The target was Glyoxalase domain-containing protein 5.

Target sequence: MIKRLDHLVLTVRDVQATCAFYTRYLQMELITFKGDRKALKFGQQKINLHQYGNEFEPKAHHPTPGSGDLCFITSEPIKLIQTRLESKGIRLEEGPVQRTGANGPILSIYFRDPDGNLLELSNEL

Starting nanobody, numbered sequentially along the chain: AVQLQASGGGFVQPGGSLRLSCAASGFTSSIIIMGWFRQAPGKEREFVSAITLSSGKSYYADSVKGRFTISRDNSKNTVYLQMNSLRAEDTATYYCAAIQESDDEFVPDKFYWGQGTQVTVSS

Predicted structure:
């Protein structure tokens, strides 16, 4: 029945700050659609952004900045990502550490976005 | 055009040493990181080491930590990989890489790859 997640929505306090963060630190592609809506594309998915307090309808019942806990798989080596993030002043909250991914073990690092969403970046092992 | 020129590969016996160098040219804006990857036949390219050019902070894959040392000479836009206590499993083509930071916060950083240099560790 369900094949994959096509997209998710993050409700954020500052759309421009989120766009800059995910482009600069996660290397996502910034997309503008339907005139002025922002999304962050990666692989075959995207993250649509809603401005907290001015969300597009229909919306989550409790759109809450900082409630996200997201894991992304990357082909870029985690040690190189750690190097790049730390050179830009991002402090890792945890990792590198091994975790259990959907398709087997993963090597992960953790950090926070501007709203305090937890971000995990992982290599499959 | 950005170019990365790697050199210093060769044959060495187990326990021996080699020093790789990688010179960068053609950059019009800030290179923030340079580093090394390697690829053995039939295997995926793997991270070896990286160094931040501003601070000199270095990072190593667990398999090479304590044996390899990355260093930089910013006046020559060059990084070096000193490889000591070499083992047969270090045999690979070694690739230099660089990351150029974008001036636009809405544009991702750019990765550059050099040509490989062969390192062979054999009796």
């Amino acid at each position: 029945m369900i094949k994959r997640l096509d997209h998710l929505v993050l409700t954020v306090r500052d759309v421009q700050a989120t766009c800059a963060f995910y482009t600069r630190y996660l290397q996502m592609e910034l997309i503008t659609f339907k005139g002025d809506r922002k999304a962050l594309k990666f692989g075959q998915q995207k993250i649509n952004l809603h401005q907290y307090g001015n969300e597009f309808e229909p919306k989550a019942h409790h759109p809450t900045p900082g409630s996200g806990d997201l894991c992304f798989i990357t082909s870029e080596p985690i040690k190189l990502i750690q190097t790049r993030l730390e050179s830009k002043g991002i402090r890792l909250e945890e990792g590198p550490v091994q975790r259990t991914g959907a398709n087997g073990p993963i090597l992960s690092i953790y950090f926070r976005d501007p709203d305090g969403n937890l971000l995990e970046l992982s290599n499959e092992l | 055009a950005v170019q990365l020129q790697a050199s210093g590969g060769g044959f060495v016996q187990p326990g021996g040493s080699l020093r790789l160098s990688c010179a960068a040219s053609g950059f019009t804006s800030s290179i923030i990181i340079m580093g090394w990857f390697r690829q053995a036949p039939g295997k995926e390219r793997e991270f070896v080491s990286a160094i931040t050019l501003s601070s000199g902070k270095s990072y190593y894959a667990d398999s090479v930590k304590g044996r390899f040392t990355i260093s930089r000479d910013n006046s020559k836009n060059t990084v070096y990989l000193q490889m000591n206590s070499l083992r047969a499993e270090d045999t690979a083509t070694y690739y230099c890489a660089a990351i150029q930071e974008s001036d636009d916060e809405f544009v991702p950083d750019k990765f550059y790859w050099g040509q490989g240099t062969q390192v062979t560790v054999s009796s």

All structures and binding changes described here were computed predictions, not laboratory observations.

The first trial was D109Q in CDR3, and the takeaway was that predicted binding deteriorated sharply. The binder's Asp109 had formed a salt bridge with target Lys88 and a backbone hydrogen bond to target Gln27. The glutamine variant could not be placed reliably on the target. Losing the charge pair may have mattered in this particular sequence, but there were no dependable new contacts to confirm that. The starting design remained the current lead.

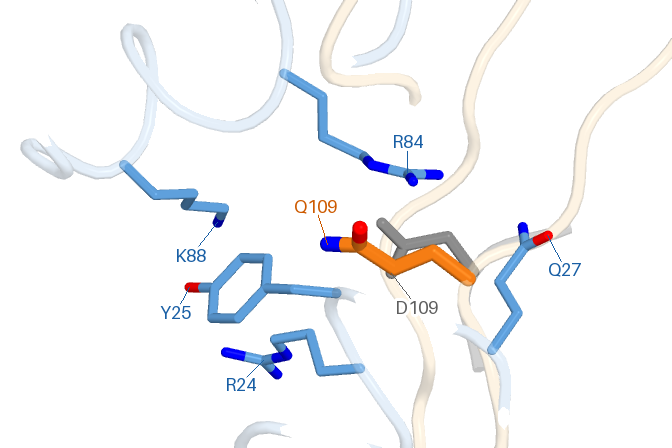
D109Q, with the old side chain in gray, the new one in orange, and target residues including Gln27, Arg84 and Lys88 in blue. Throughout, dashed lines are the polar contacts of just the one model drawn; the description keeps to bonds found in a majority of the models.

E101W, also in CDR3, was a probable severe impairment. The binder's Glu101 had paired with target Arg24 and Lys88, whereas the tryptophan variant had no trustworthy binding position. A bulky, neutral ring was presumably a poor substitute for an acid between these basic side chains. Glu101 stayed.

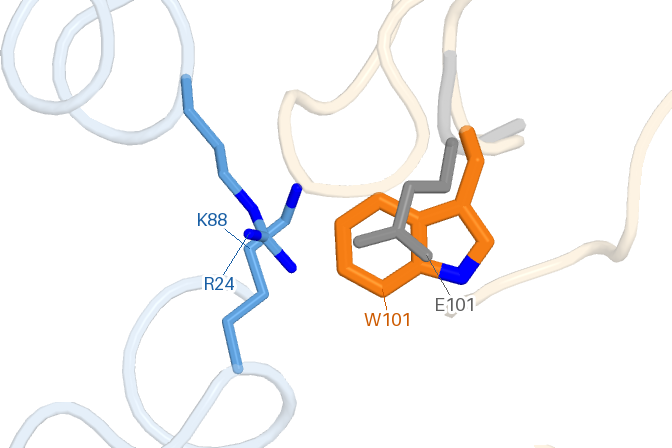
E101W laid onto the earlier design's pose, beside target Arg24 and Lys88.

F111Y yielded a binder predicted to grip the target more firmly than the current lead. Phe111 in CDR3 had rested against target Glu76 and Leu80. Tyrosine kept the packing on Glu76 and added hydrogen bonds to target Glu76 and Arg84, suggesting that a ring with a hydroxyl suited this partly charged surface. The mutation was carried forward.

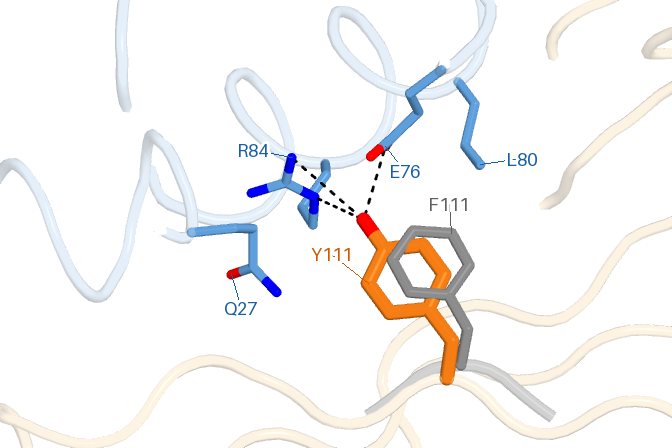
F111Y among target Gln27, Glu76, Leu80 and Arg84.

The binder bearing F106N was expected to stick about as well as the current lead. Phe106 in CDR3 had covered target Cys19, Ala20 and Leu30, while the smaller asparagine reached only Leu30. The contacts did not explain why the lost packing cost so little. Phe106 was retained.

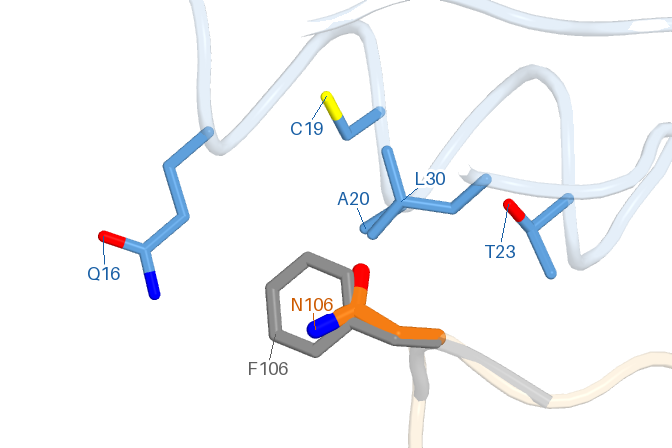
F106N near target Cys19, Ala20 and Leu30.

For P108N, the takeaway was that modelled binding held steady. Pro108 in CDR3 had lain against target Thr23 and Gln27. Asparagine gave up Thr23, stayed against Gln27 and hydrogen bonded to that residue's backbone. The new bond may have offset the lost packing, and the current lead was unchanged.

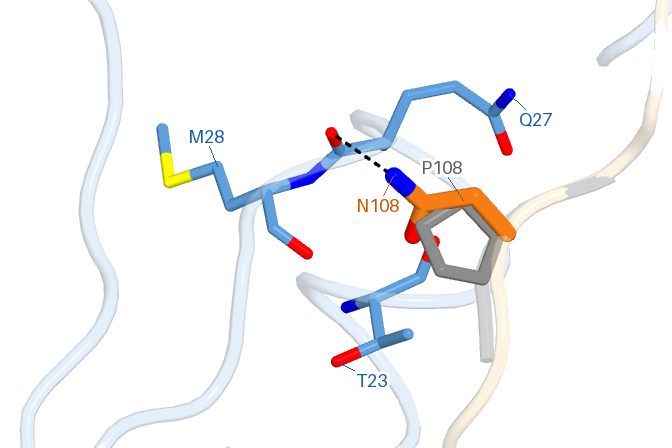
P108N beside target Thr23, Gln27 and Met28.

Y111K was a probable impairment. Lysine replaced the packing and hydrogen bonds of the binder's Tyr111 with a salt bridge to target Glu76. Elsewhere, binder Asp109 settled against target Gln27, and binder Glu101 lost its salt bridge to target Lys88. A flexible positive side chain near target Arg84 apparently offered less than the ring and hydroxyl had, so Tyr111 stayed.

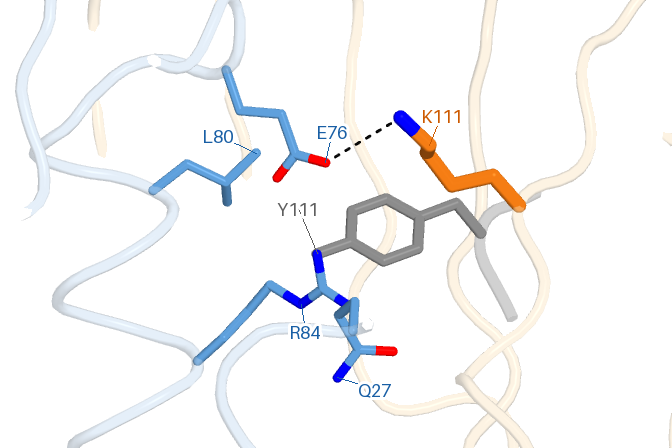
Y111K with target Glu76, Leu80 and Arg84.

I99Y gave a binder with a far weaker predicted grip than the current lead. Ile99 in CDR3 had packed against target Leu80 and Arg84, and no reliable complex emerged with tyrosine. The larger ring may not have fitted the space that the branched aliphatic side chain occupied. The mutation was dropped.

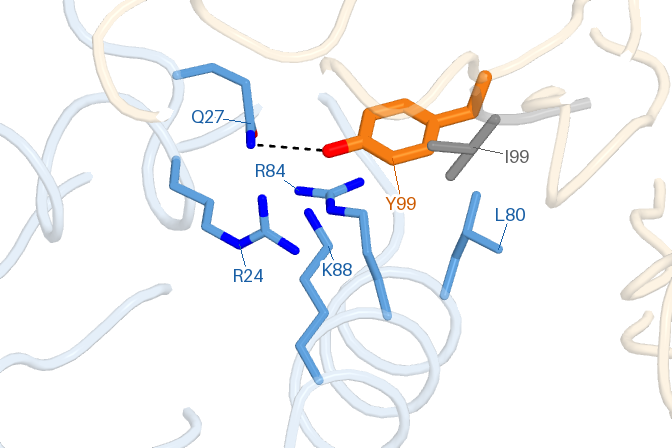
I99Y near target Leu80, Arg84 and Lys88.

With S102A, the binder was predicted to hold the target about as well as the current lead. Ser102 in CDR3 had only grazed target Arg24, and alanine made no consistent contact. The hydroxyl seemed to contribute little, but removing it brought no advantage, and serine was kept.

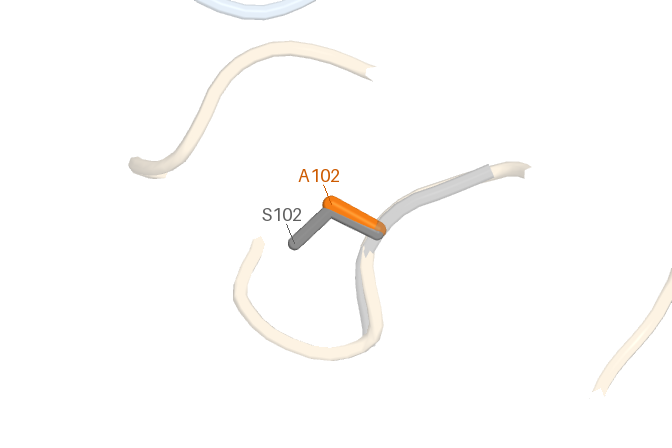
S102A, with no target residue close enough to be drawn.

The verdict on F106H was that computed binding deteriorated. Histidine lay against target Cys19, Ala20 and Leu30, just as the binder's phenylalanine had, so the contacts did not account for the decline. Nor did polarity alone, since asparagine had been tolerated. The current lead kept Phe106.

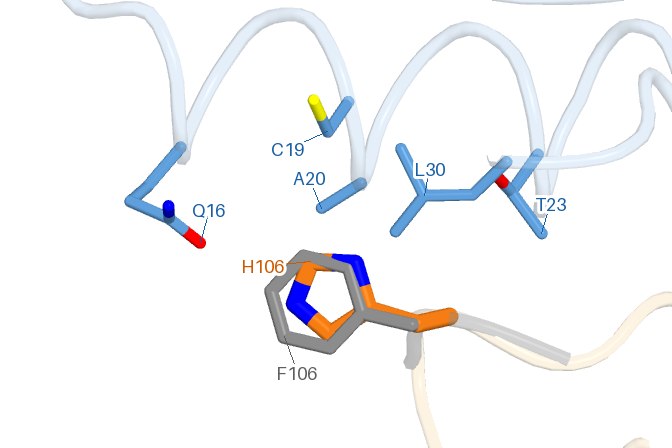
F106H beside target Cys19, Ala20 and Leu30.

V107L was a probable wash. Val107 in CDR3 had brushed target Thr23, and leucine made similarly faint contact with target Thr23 and Arg24. Binder Glu105 gained a backbone hydrogen bond to Thr23 while binder Pro108 lost its packing there, changes that may have cancelled out. The mutation was not adopted.

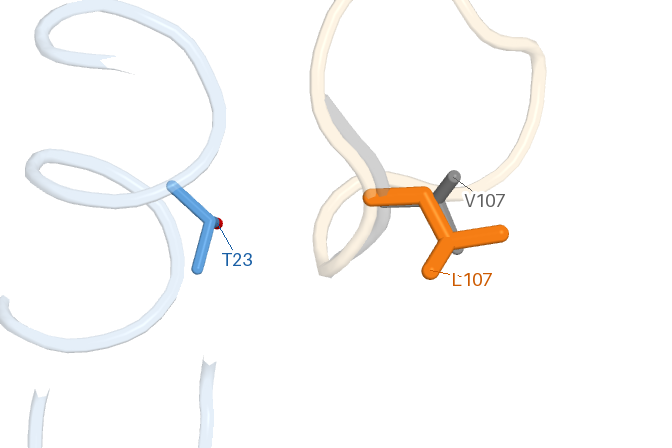
V107L next to target Thr23.

T52I, in CDR2, produced a binder expected to grip more firmly than the current lead. The binder's Thr52 had packed only against target Ser87, whereas isoleucine extended across Thr83, Glu86 and Ser87 of the same helix. Binder Ile33 also gained contact with Ser87. Fuller nonpolar coverage of the helix face was the likely benefit, and F111Y+T52I became the current lead.

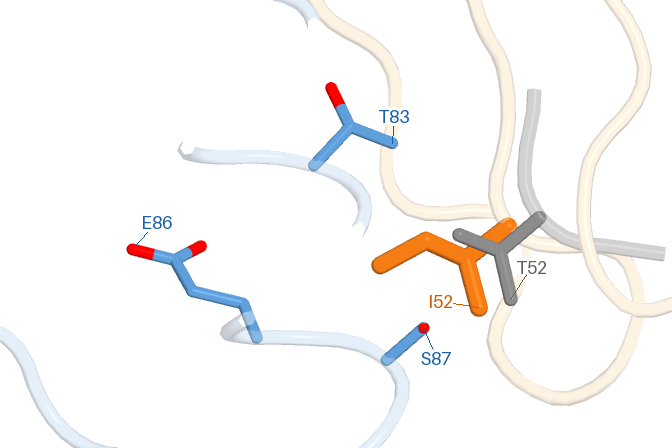
T52I alongside target Thr83, Glu86 and Ser87.

The binder bearing I52H was predicted to stick far worse than the current lead. Of the isoleucine's target contacts, histidine kept only Ser87. Binder Tyr59 lost its packing on target Gln82 and Glu86, binder Tyr60 lost a backbone hydrogen bond to target Lys79, and binder Lys65 came close to that like-charged lysine. The flat, polar ring seemed to unsettle this whole side of the interface. Ile52 stayed.

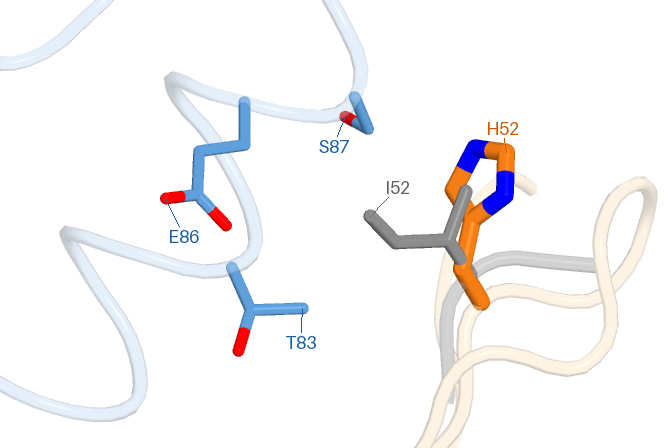
I52H with target Thr83, Glu86 and Ser87.

The takeaway for F106D was a decline in predicted binding. Where the binder's Phe106 had covered target Cys19, Ala20 and Leu30, aspartate only skimmed target Ala20 and Thr23. Because the similarly sized asparagine had been tolerated, a negative charge beside this nonpolar patch was a plausible cause. The mutation was discarded.

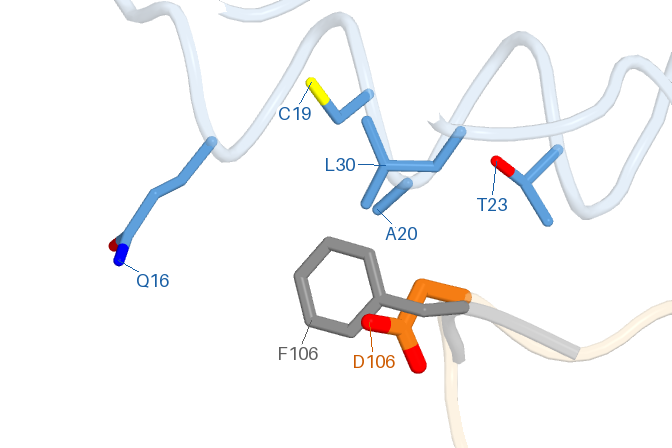
F106D near target Cys19, Ala20, Thr23 and Leu30.

A50Y, in CDR2, was a probable major impairment. The binder's Ala50 had sat against target Thr83, and the tyrosine variant found no dependable placement. Where a methyl group already reached the target helix, there was probably no room for an aromatic ring. Ala50 was retained.

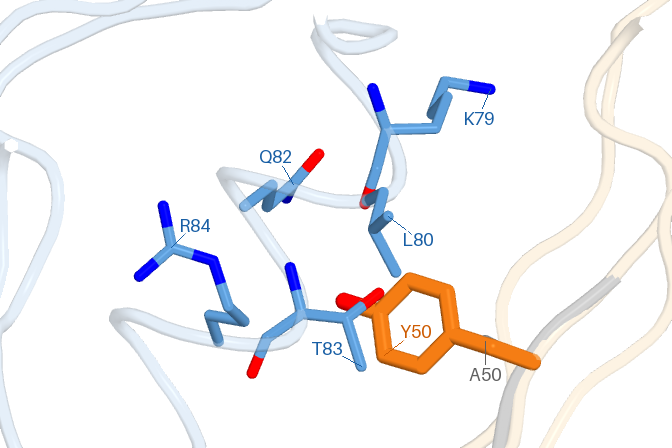
A50Y laid onto the earlier design's pose, near target Lys79, Leu80 and Thr83.

I32H, in CDR1, yielded a binder modelled to grip less firmly than the current lead. The binder's Ile32 had scarcely reached target Ser87 and Lys88, while histidine packed against Ser87 and hydrogen bonded to it. However, binder Ile33 lost contact with Ser87, binder Ile52 lost target Glu86, and binder Tyr60 lost its backbone hydrogen bond to target Lys79. Those losses apparently outweighed the local gain, and Ile32 stayed.

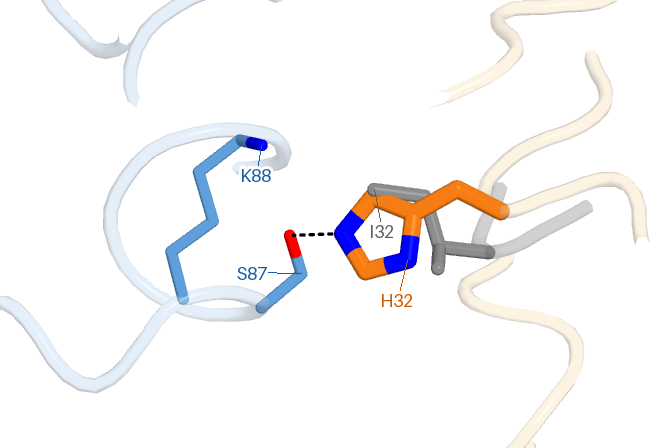
I32H beside target Ser87 and Lys88.

The binder bearing D109Q, this time on top of F111Y+T52I, was expected to stick better than the current lead. Glutamine exchanged the aspartate's salt bridge with target Lys88 for a hydrogen bond to target Arg84 and a backbone hydrogen bond to target Gln27. Binder Glu101 also gained packing against target Arg24 and Lys88. The same mutation had fared very badly in the starting design, so its effect depended on the surrounding sequence. Binder Tyr111, which also bonded to Arg84, may have helped, but no trial separated its influence from that of Ile52. D109Q was carried forward.

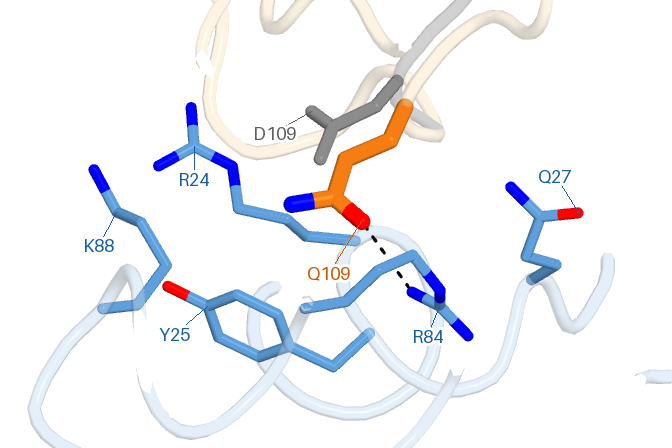
D109Q among target Arg24, Gln27, Arg84 and Lys88.

For S102D, the verdict was that computed binding deteriorated greatly. In the current lead, Ser102 made a backbone hydrogen bond to target Arg24, and aspartate preserved it. However, binder Glu101 lost its packing and salt bridge with Arg24, and binder Ile99 lost target Leu80, although binder Phe106 gained contact with target Leu30. Since alanine had been tolerated, the likely trouble was an added acid disturbing its neighbor Glu101. The mutation was rejected.

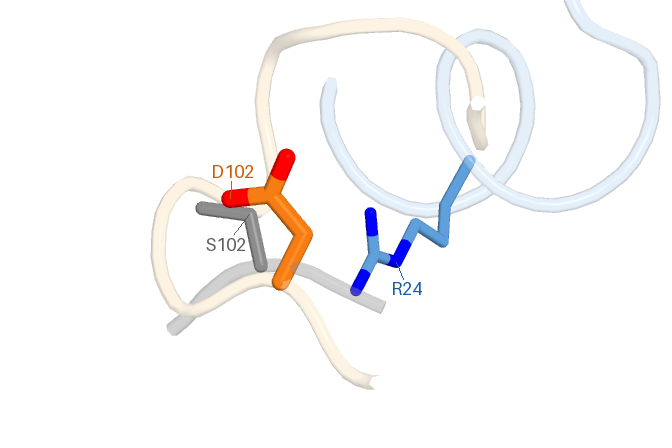
S102D next to target Arg24.

The best design overall was T52I+D109Q+F111Y, predicted to bind far better than the start: AVQLQASGGGFVQPGGSLRLSCAASGFTSSIIIMGWFRQAPGKEREFVSAIILSSGKSYYADSVKGRFTISRDNSKNTVYLQMNSLRAEDTATYYCAAIQESDDEFVPQKYYWGQGTQVTVSS

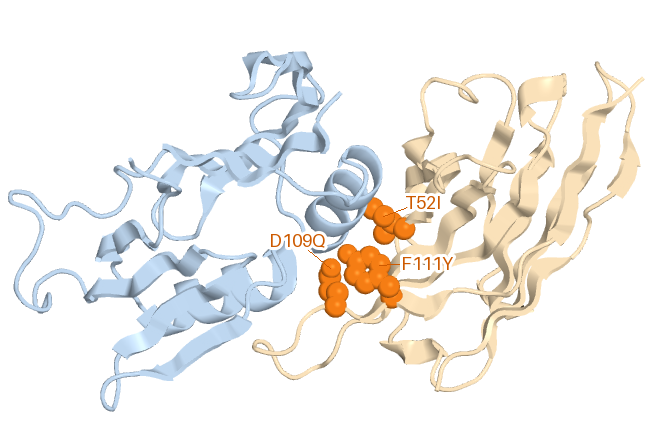
The whole final complex, with the target in pale blue, the binder in pale orange and the side chains of T52I+D109Q+F111Y as orange spheres.

The predictions favored close, largely nonpolar coverage of the target helix from Lys79 to Lys88. On the binder, that meant isoleucine at position 52, a small residue at 50 and an aliphatic one at 99. Binder Ile33, Phe37, Phe47 and Tyr59 supplied further packing, and binder Lys57 paired with target Glu86, although none of these was varied.

In CDR3, the predictions favored glutamate at 101 to pair with target Arg24 and Lys88, and tyrosine at 111 to hydrogen bond with target Glu76 and Arg84. Glutamine at 109 was preferred only with Ile52 and Tyr111 already present. Position 106 accepted phenylalanine or asparagine, and S102A, V107L and P108N made little difference.

The changes they argued against were large rings at binder positions 50, 99 and 101, histidine at 32, 52 and 106, aspartate at 102 and 106, and lysine at 111.